# Shaping a minibinder against a bacterial aspartic protease

A tryptophan presents its broad indole ring from a strand of the target, a bacterial clan AA aspartic protease. Beside it lies a helix bearing valine, alanine and methionine, and charged residues border the site. We follow a 65-residue minibinder through mutations, comparing each variant with the baseline, the best design up to that point. All structures and outcomes here are computed, and none is measured.

Target sequence: MTGTEKYTFQYRQQNRRAVTIGEIRASVTLENSGDREDVHRGDRVEADVRRTTVEGVVDTGAVSLAIPDEIATELGLRYEGTRTVVYADERREERPVTKVTIEIGNLATWTEAIVGPAGSQVPIGQVVLAMLDLVADCRNRTLTPRHPEGPVLAIR

Starting binder: MLDAEELYQIIAEYLAENDNDELRRQLAFVQPFLYSKDPDEREYARRMMRVLIEVYGIPEAFLLR

Folding the sequences together gives this model.
Amino acid sequence: MTGTEKYTFQYRQQNRRAVTIGEIRASVTLENSGDREDVHRGDRVEADVRRTTVEGVVDTGAVSLAIPDEIATELGLRYEGTRTVVYADERREERPVTKVTIEIGNLATWTEAIVGPAGSQVPIGQVVLAMLDLVADCRNRTLTPRHPEGPVLAIR
Amino acid sequence: MLDAEELYQIIAEYLAENDNDELRRQLAFVQPFLYSKDPDEREYARRMMRVLIEVYGIPEAFLLR
Repeated sequence: MTGTEKYTFQYRQQNRRAVTIGEIRASVTLENSGDREDVHRGDRVEADVRRTTVEGVVDTGAVSLAIPDEIATELGLRYEGTRTVVYADERREERPVTKVTIEIGNLATWTEAIVGPAGSQVPIGQVVLAMLDLVADCRNRTLTPRHPEGPVLAIR
Repeated sequence: MLDAEELYQIIAEYLAENDNDELRRQLAFVQPFLYSKDPDEREYARRMMRVLIEVYGIPEAFLLR
């Protein structure tokens, strides 16, 4: 269990001809977490929160979320460190990491995201799926909440 | 039931024996929320660390140490 590849984010190779059974795509909304916090403090109006909706792809082989450079730039995200990634053609590169808010349906969480090159995919990794307690339905190609009210371990 | 600091220590003990740069960065991402004055941020930290334990398969033995 101790190989470089286990600890290195890998972009999946896309299949142009067909979506394989189990490939789940979902609309995800990404937003600047600081902007949202500013709204809660009364320092920013809702309309000024930097946010965008893009198509993500579920990737249970990935731990982390990744987002393309143009989205990170659009949202004004600050970079806090780097991580090695491996592309489908096996090139290796150091990429920035950042904090972002991801929303799927009515569920949202803060998460760390790898900032990939322009035009790269938005793989939804295991951390986001677990934080939002989403069930992947490979037959219907959907993400749905495990419980209608959201995560079972709600606070109190 | 473990609080956020106990969960943090479990993951830190696991990392001391099992080097994992990705987990280390995820834990570092969560750490500031542990000490937030905002209770929602503290609960985020607790949930995230439970998720990290699950995602990285951290053994129950570390939960009891």

The binder approaches with its second and third helices. Phe33, Glu41 and Tyr44 meet the target's tryptophan, Trp110, while Met48, Val51 and Val55 lie along the target helix carrying Val127 and Met131. Mutations always refer to the binder.

## The two contact helices

The first variant combines Arg25 to Asp with Val55 to Gln. Arg25, in helix 2, rests against the like-charged target Arg83, and Val55, in helix 3, contacts target Val63, Gln126 and Val127. Predicted affinity is much lower, and no reliable binding geometry emerges. A polar amide may suit the valine patch poorly, but the two mutations cannot be separated.

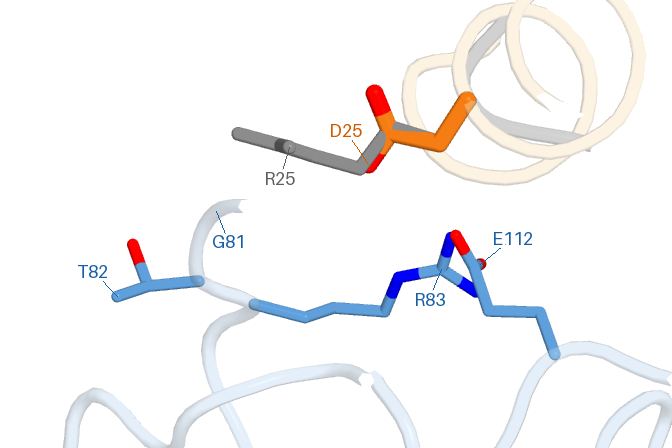
Arg25 to Asp, overlaid on the earlier pose near target Thr82, Arg83 and Glu112, with the old side chain gray, the new one orange and target residues blue. Each close-up shows one of several predicted models, with close polar atoms joined by dashes; a bond that most other predictions lack is treated as absent in the text.

Met48 to Tyr replaces a flexible helix 3 side chain lying against target Val127 and Met131. Predicted affinity decreases, so Met48 stays. The ring reaches the same partners, and the contacts alone do not explain the loss.

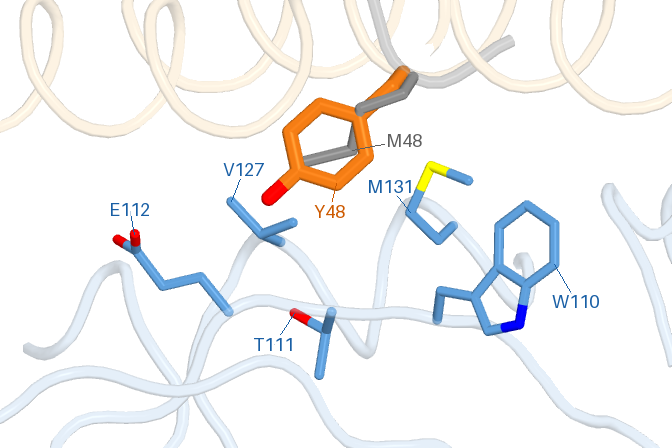
Met48 to Tyr, near target Trp110, Glu112, Val127 and Met131.

Met48 to Tyr now appears together with Glu22 to Gln. Glu22, in helix 2, contacts target Val63, hydrogen-bonds to Ser64 and forms a salt bridge with Arg83. The predicted effect is positive, and both mutations enter the baseline. Gln22 hydrogen-bonds to the backbone of target Tyr7 and Phe9, and Tyr48 to target Glu112. The binder's Arg25 also gains target Thr82 and Glu94, and its Asp40 pairs with target Arg156. Since tyrosine alone is unfavorable, Gln22 makes the difference in this setting, perhaps because its amide can donate hydrogen bonds.

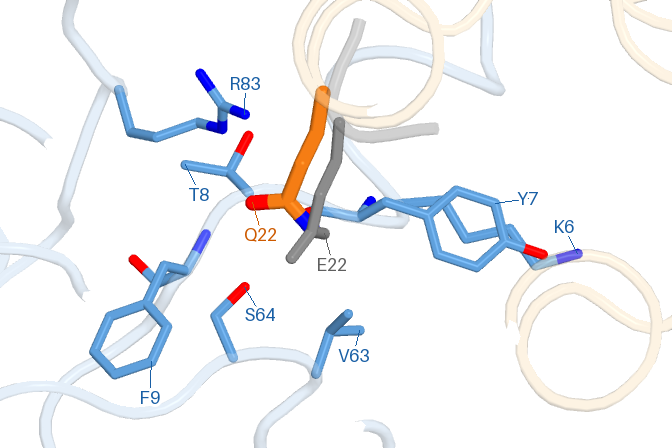
Glu22 to Gln, near target Tyr7, Phe9, Ser64 and Arg83.

The next variant carries Asp19 to Gly, Phe29 to Leu and Asp38 to Arg. In the loops, Asp19 grazes target Thr4 and Asp38 sits near the like-charged target Glu37, while Phe29 in helix 2 covers target Lys99 and Glu112. Predicted affinity falls sharply, and the binder cannot be placed with confidence. Losing the ring is a plausible cause, though either loop mutation could contribute.

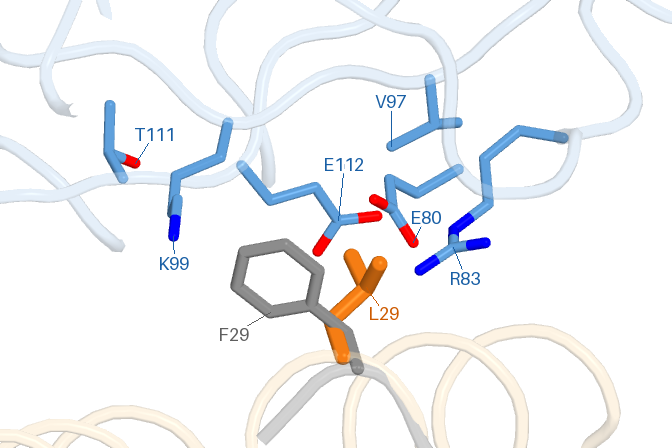
Phe29 to Leu, overlaid on the earlier pose near target Lys99, Thr111 and Glu112.

## The rim and the tryptophan

Asn20 to Lys, Asp40 to Ser and Glu54 to Ser alter the rim. Loop residue Asn20 leans on target Tyr7; in helix 3, Asp40 pairs with target Arg156 and Glu54 brushes target Ala130. The predicted effect is strongly negative. The binder moves, Lys20 only skims target Glu5, and neither serine holds a contact. The lost salt bridge and Tyr7 contact may both matter.

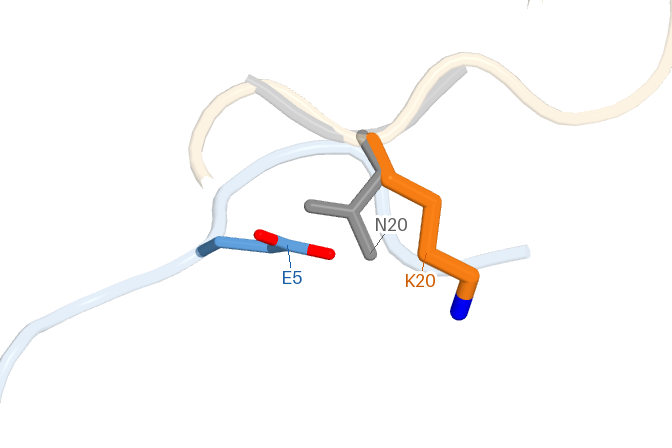
Asn20 to Lys near target Glu5, with the old binder overlaid on the new pose.

Asn20 to Leu changes the same Tyr7 contact, alongside Phe33 to Tyr, in helix 2 at the fringe of target Lys99. Predicted affinity is lower. Tyr33 settles against target Lys99 and Trp110, but Leu20 finds no lasting partner, and the repositioned binder loses Gln22's hydrogen bonds to the target backbone. Those losses may outweigh the added ring contact.

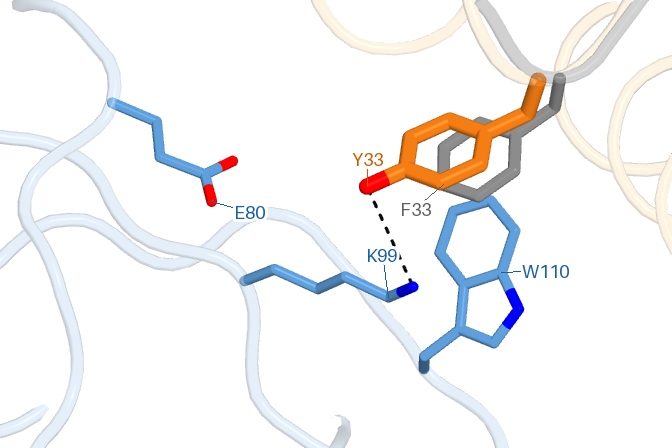
Phe33 to Tyr, near target Glu80, Lys99 and Trp110.

Glu41 to Ile acts alone on a helix 3 residue that lies against target Trp110. Predicted affinity decreases greatly. Isoleucine hardly reaches the indole, and the binder shifts, taking Gln22 away from target Tyr7. Glutamate's reach and polar tip apparently fit this edge better than a branched hydrocarbon does.

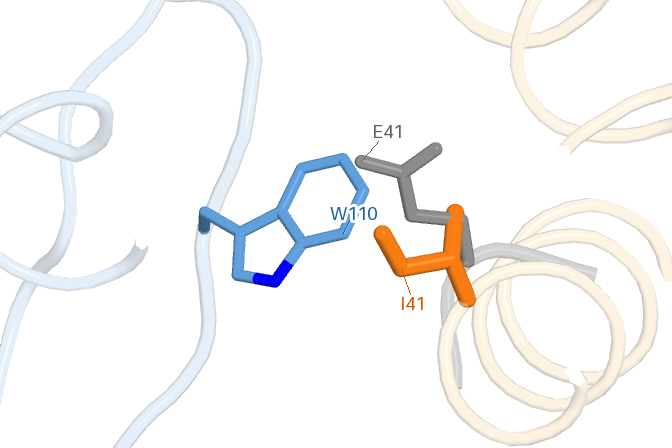
Glu41 to Ile, beside target Trp110.

Arg25 to Ser is paired with Val55 to Leu. Arg25 now bonds to target Thr82, Arg83 and Glu94, and Val55 still sits against target Val63, Gln126 and Val127. This variant has much lower predicted affinity. In a displaced pose, Ser25 hydrogen-bonds to Arg83, while Leu55 keeps only Gln126. Leucine may fit the valine patch badly, although its effect is not isolated.

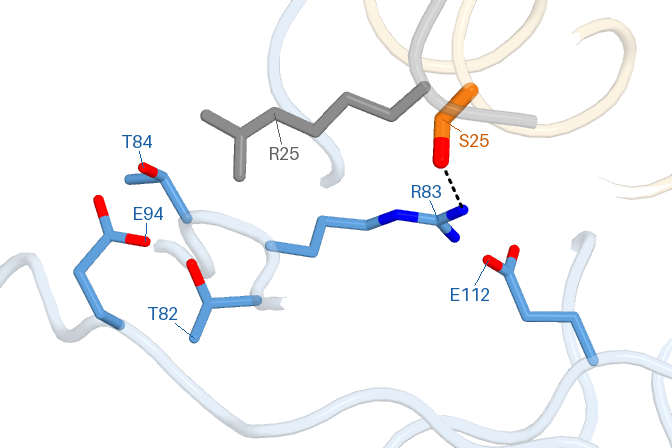
Arg25 to Ser, near target Thr82, Arg83 and Glu94.

Gln26 to Asn, Asp40 to Asn and Glu41 to Ser come next. Gln26, in helix 2, lightly contacts a patch around target Ser64, Asp40 pairs with target Arg156, and Glu41 flanks target Trp110. The predicted effect is negative and large. Asn26 remains peripheral, Asn40 loses the salt bridge, and Ser41 scarcely meets the indole. The weakened Trp110 contact echoes Ile41 and may explain part of the decline.

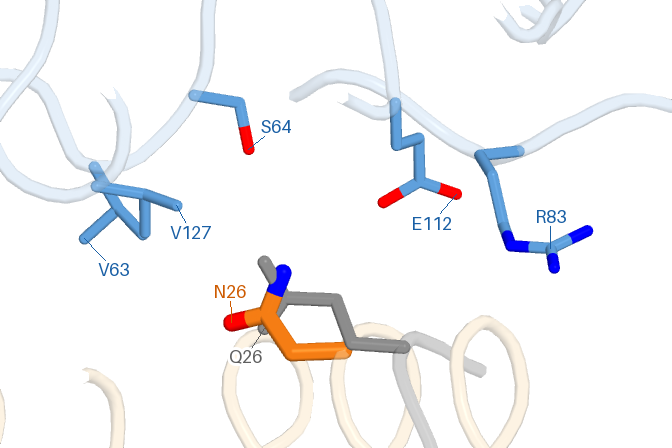
Gln26 to Asn, near target Val63, Ser64 and Glu112.

## Helix 3 and the hydrophobic face

Tyr44 to Trp enlarges a side chain touching target Trp110 and Met131, while Leu52 to Val shortens one just within reach of target Val127. Predicted affinity drops steeply. Trp44 keeps both partners and hydrogen-bonds to target Thr109, but Val52 loses contact and the binder moves, breaking Arg25's bonds to target Thr82 and Glu94. Extra bulk at position 44 may force that movement.

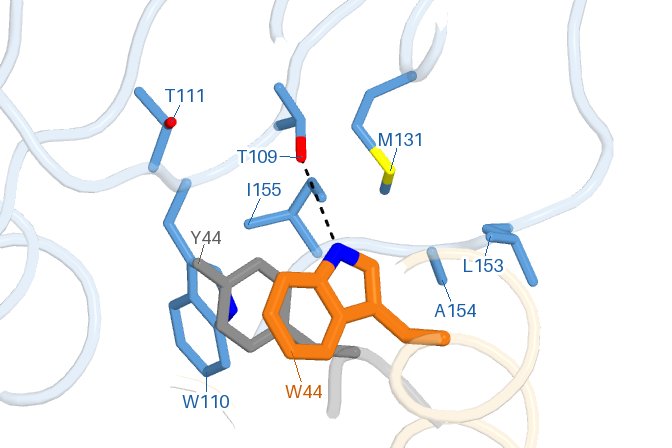
Tyr44 to Trp, near target Thr109, Trp110 and Met131.

Another variant combines Arg25 to Pro, Tyr44 to Phe and Tyr56 to Val. Arg25 bonds to target Thr82, Arg83 and Glu94, Tyr44 meets target Trp110 and Met131, and Tyr56 contacts target Tyr7 and Val63. Predicted affinity is essentially unchanged, and the baseline stands. As the binder resettles, Phe44 adds target Ile155, Pro25 rests on Arg83, and Val56 loses its partners. Gains may offset losses, but Arg25's polar bonds appear dispensable here.

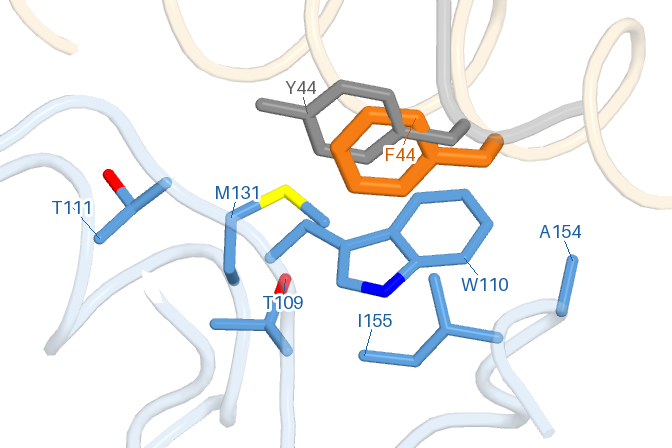
Tyr44 to Phe, near target Trp110, Met131 and Ile155.

Tyr48 to Lys replaces the ring that lies on target Val127 and hydrogen-bonds to target Glu112. Predicted affinity is far lower, with no dependable model of the complex. Although lysine could in principle pair with Glu112, its charge is probably costly beside Val127 and Met131.

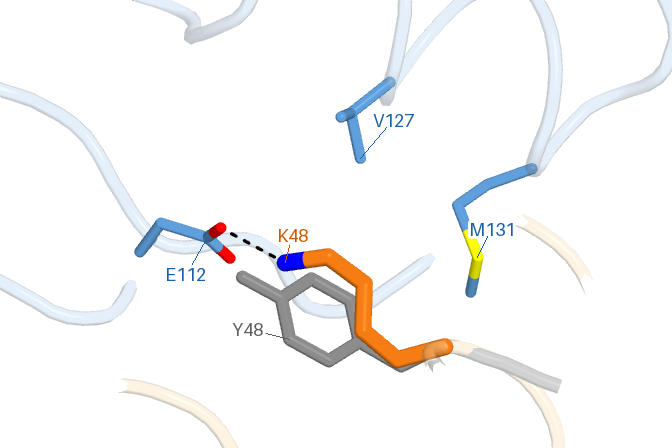
Tyr48 to Lys, near target Glu112, Val127 and Met131.

Arg47 to Glu and Leu52 to Gln change two marginal contacts: Arg47 skims target Met131, Leu153 and Ile155, and Leu52 skims target Val127. The predicted effect is strongly negative. Glu47 lies against Met131 and Gln52 stays marginal, but the binder shifts and Gln22 leaves target Tyr7. An acid near target Asp133 may be unfavorable, or Leu52 may support the binder's own fold.

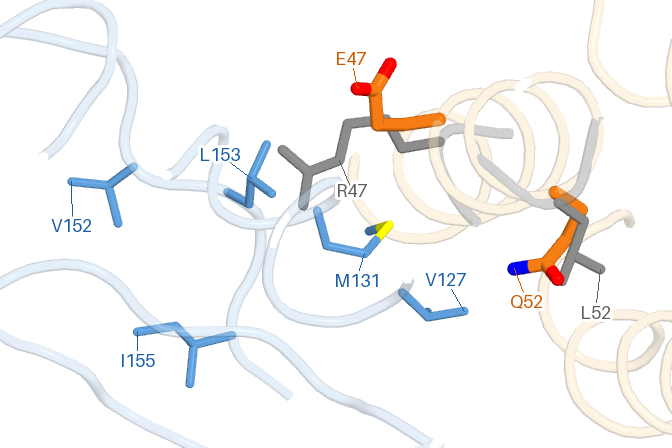
Arg47 to Glu and Leu52 to Gln, near target Val127, Met131 and Leu153.

Tyr44 to Leu, on its own, removes the ring lying against target Trp110 and Met131. Predicted affinity increases, and Leu44 joins the baseline. Leucine keeps the indole contact, and the binder reseats so that its Phe29 and Val30 also reach Trp110, although Gln22 loses its bonds to the target backbone. A smaller side chain probably lets helix 2 close around the tryptophan, consistent with the lack of improvement in the Phe44 and Trp44 variants.

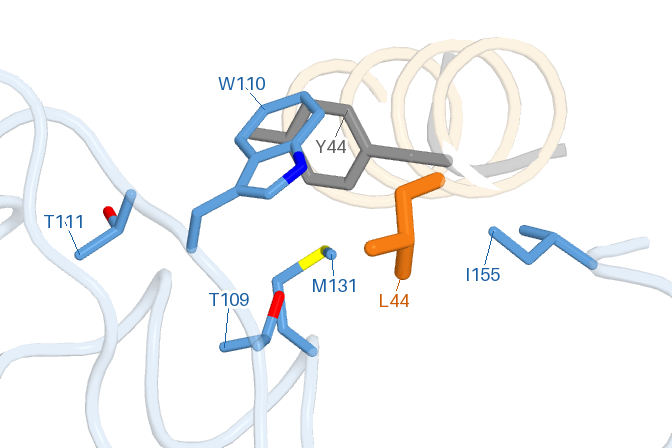
Tyr44 to Leu, near target Trp110, Met131 and Ile155.

## The polar border

Arg25 to Asn accompanies Phe33 to Tyr. In this baseline, Arg25 only brushes target Thr82 and Arg83, while Phe33 lies against target Lys99 and Trp110. The predicted effect is neutral, and neither mutation is kept. Asn25 stays peripheral, and Tyr33 adds a hydrogen bond to Lys99. Such an exposed bond may offer little over bonding to water.

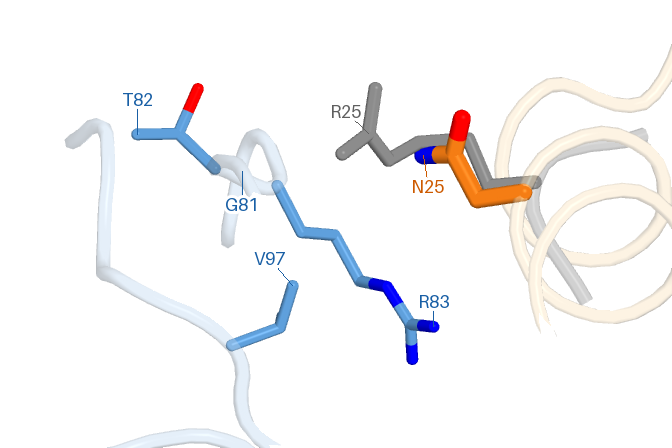
Arg25 to Asn, near target Thr82, Arg83 and Val97.

Gln22 to Glu, Arg47 to Lys and Gly57 to Asp arrive together. Gln22 now grazes target Val63 and Arg83, Arg47 hydrogen-bonds to the backbone of target Ala130 and Met131, and loop residue Gly57 has no lasting contact. Predicted affinity is higher, and all three are carried forward. Glu22 regains its salt bridge with Arg83 and rests on target Tyr7. Lys47 keeps the Met131 bond and pairs with target Asp133, while Asp57 remains free. The binder's Glu54 also pairs with target Arg146. Better charge matching is the likely reason, though no single mutation can take the credit.

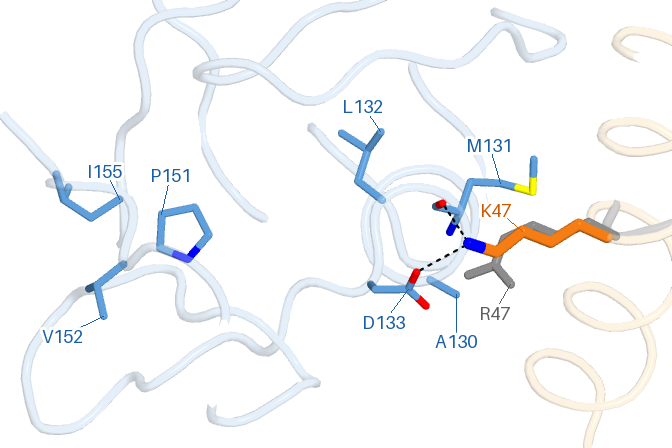
Arg47 to Lys, near target Ala130, Met131 and Asp133.

Arg25 to Glu, Glu41 to Leu and Glu54 to Ser change three charges. Arg25 skims target Thr82 and Arg83, Glu41 touches target Trp110 and pairs with Lys99, and Glu54 pairs with target Arg146. Predicted affinity decreases markedly. Leu41 still meets the indole, but both salt bridges vanish, and Glu25 lies against Arg83 with its charge close to target Glu112. Lost attraction and added repulsion probably combine.

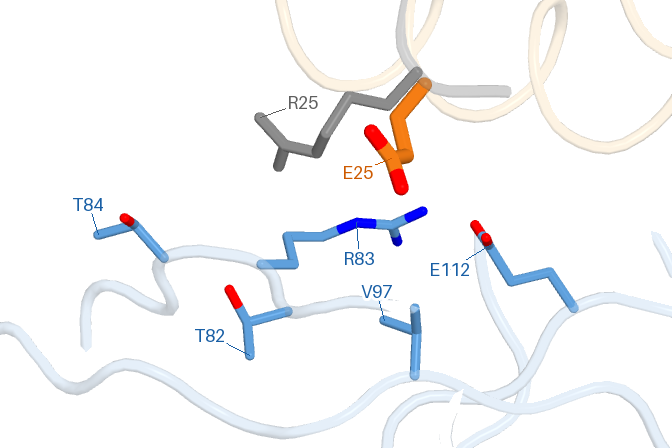
Arg25 to Glu, near target Thr82, Arg83 and Glu112.

Asp19 to Ser, Glu22 to Ala and Tyr48 to Glu span the interface. Asp19 brushes target Thr4, and Glu22 engages target Tyr7 and Arg83. Tyr48 now nests among target Trp110, Val127 and Met131, hydrogen-bonding to Thr111. Predicted affinity is much lower, and the binder's placement becomes uncertain. As with Lys48, a charge in this nonpolar pocket is suspect, though the other mutations may add to the loss.

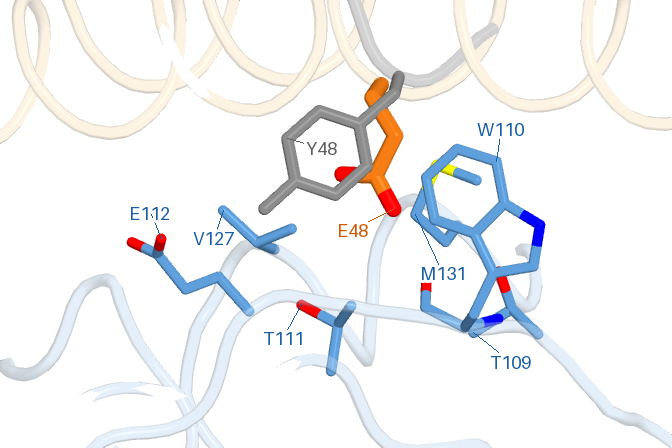
Tyr48 to Glu, overlaid on the earlier pose near target Trp110, Thr111, Val127 and Met131.

Asp21 to Glu lengthens a helix 2 residue that has no regular partner on the target. Predicted affinity holds about level, and Asp21 stays. Glu21 also makes no lasting contact, which probably explains the indifference.

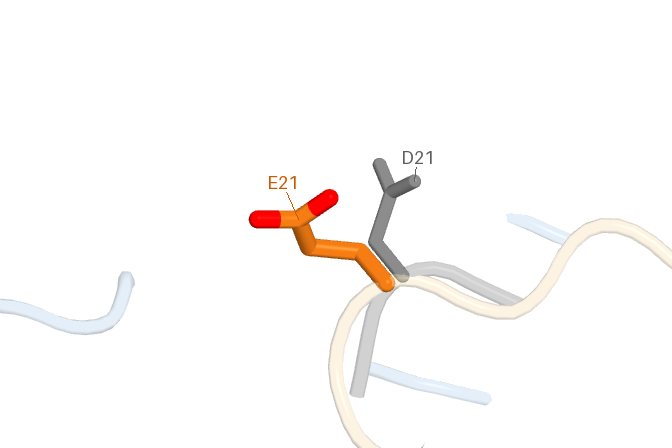
Asp21 to Glu, with no target residue close enough to be drawn.

## What this target wants from a binder

The best design carries Leu44, Lys47, Tyr48 and Asp57, with position 22 back at its original glutamate. Its predicted affinity is far higher than that of the starting binder, and its interface is modelled with confidence.

Final binder: MLDAEELYQIIAEYLAENDNDELRRQLAFVQPFLYSKDPDERELARKYMRVLIEVYDIPEAFLLR

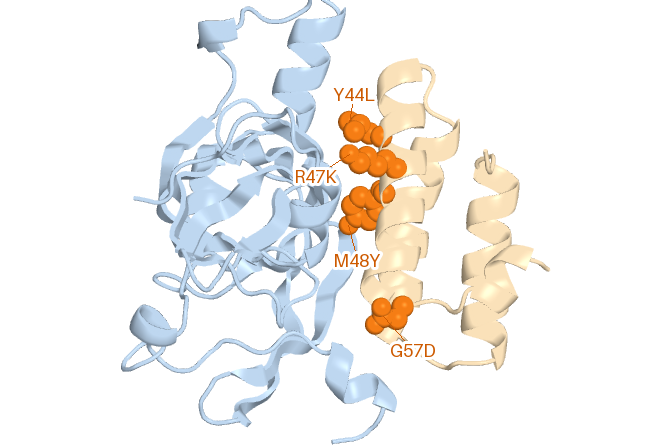
The final complex, with the target pale blue, the binder pale orange and side chains that differ from the start shown as orange spheres.

The predictions favor enclosing target Trp110 with both binder helices, using Phe29, Val30, Phe33, Leu44, Ala45 and Tyr48. Position 44 does best with a medium-sized aliphatic side chain. Position 48 suits an uncharged, largely nonpolar one, with tyrosine's value depending on the surrounding sequence. The binder's Val51 and Val55 extend this surface along the target helix around Val127.

At the border, the predictions favor complementary charges: binder Glu22 with target Arg83, Glu41 with Lys99, Lys47 with Asp133, and Glu54 with Arg146. Of these positions, only 41 is changed in isolation from its baseline, and glutamate is preferred to isoleucine there. Binder position 21 tolerates either acid, and position 25 accepts proline or asparagine in the combinations tried.

The clearest things to avoid are lysine at binder position 48 and isoleucine at 41. Evidence from combined mutations also cautions against acids at 25, 47 and 48, tryptophan at 44, and replacing Asn20, Phe29, Leu52 or Val55. Overall, the predictions favor a closely fitted nonpolar center ringed by matched charges.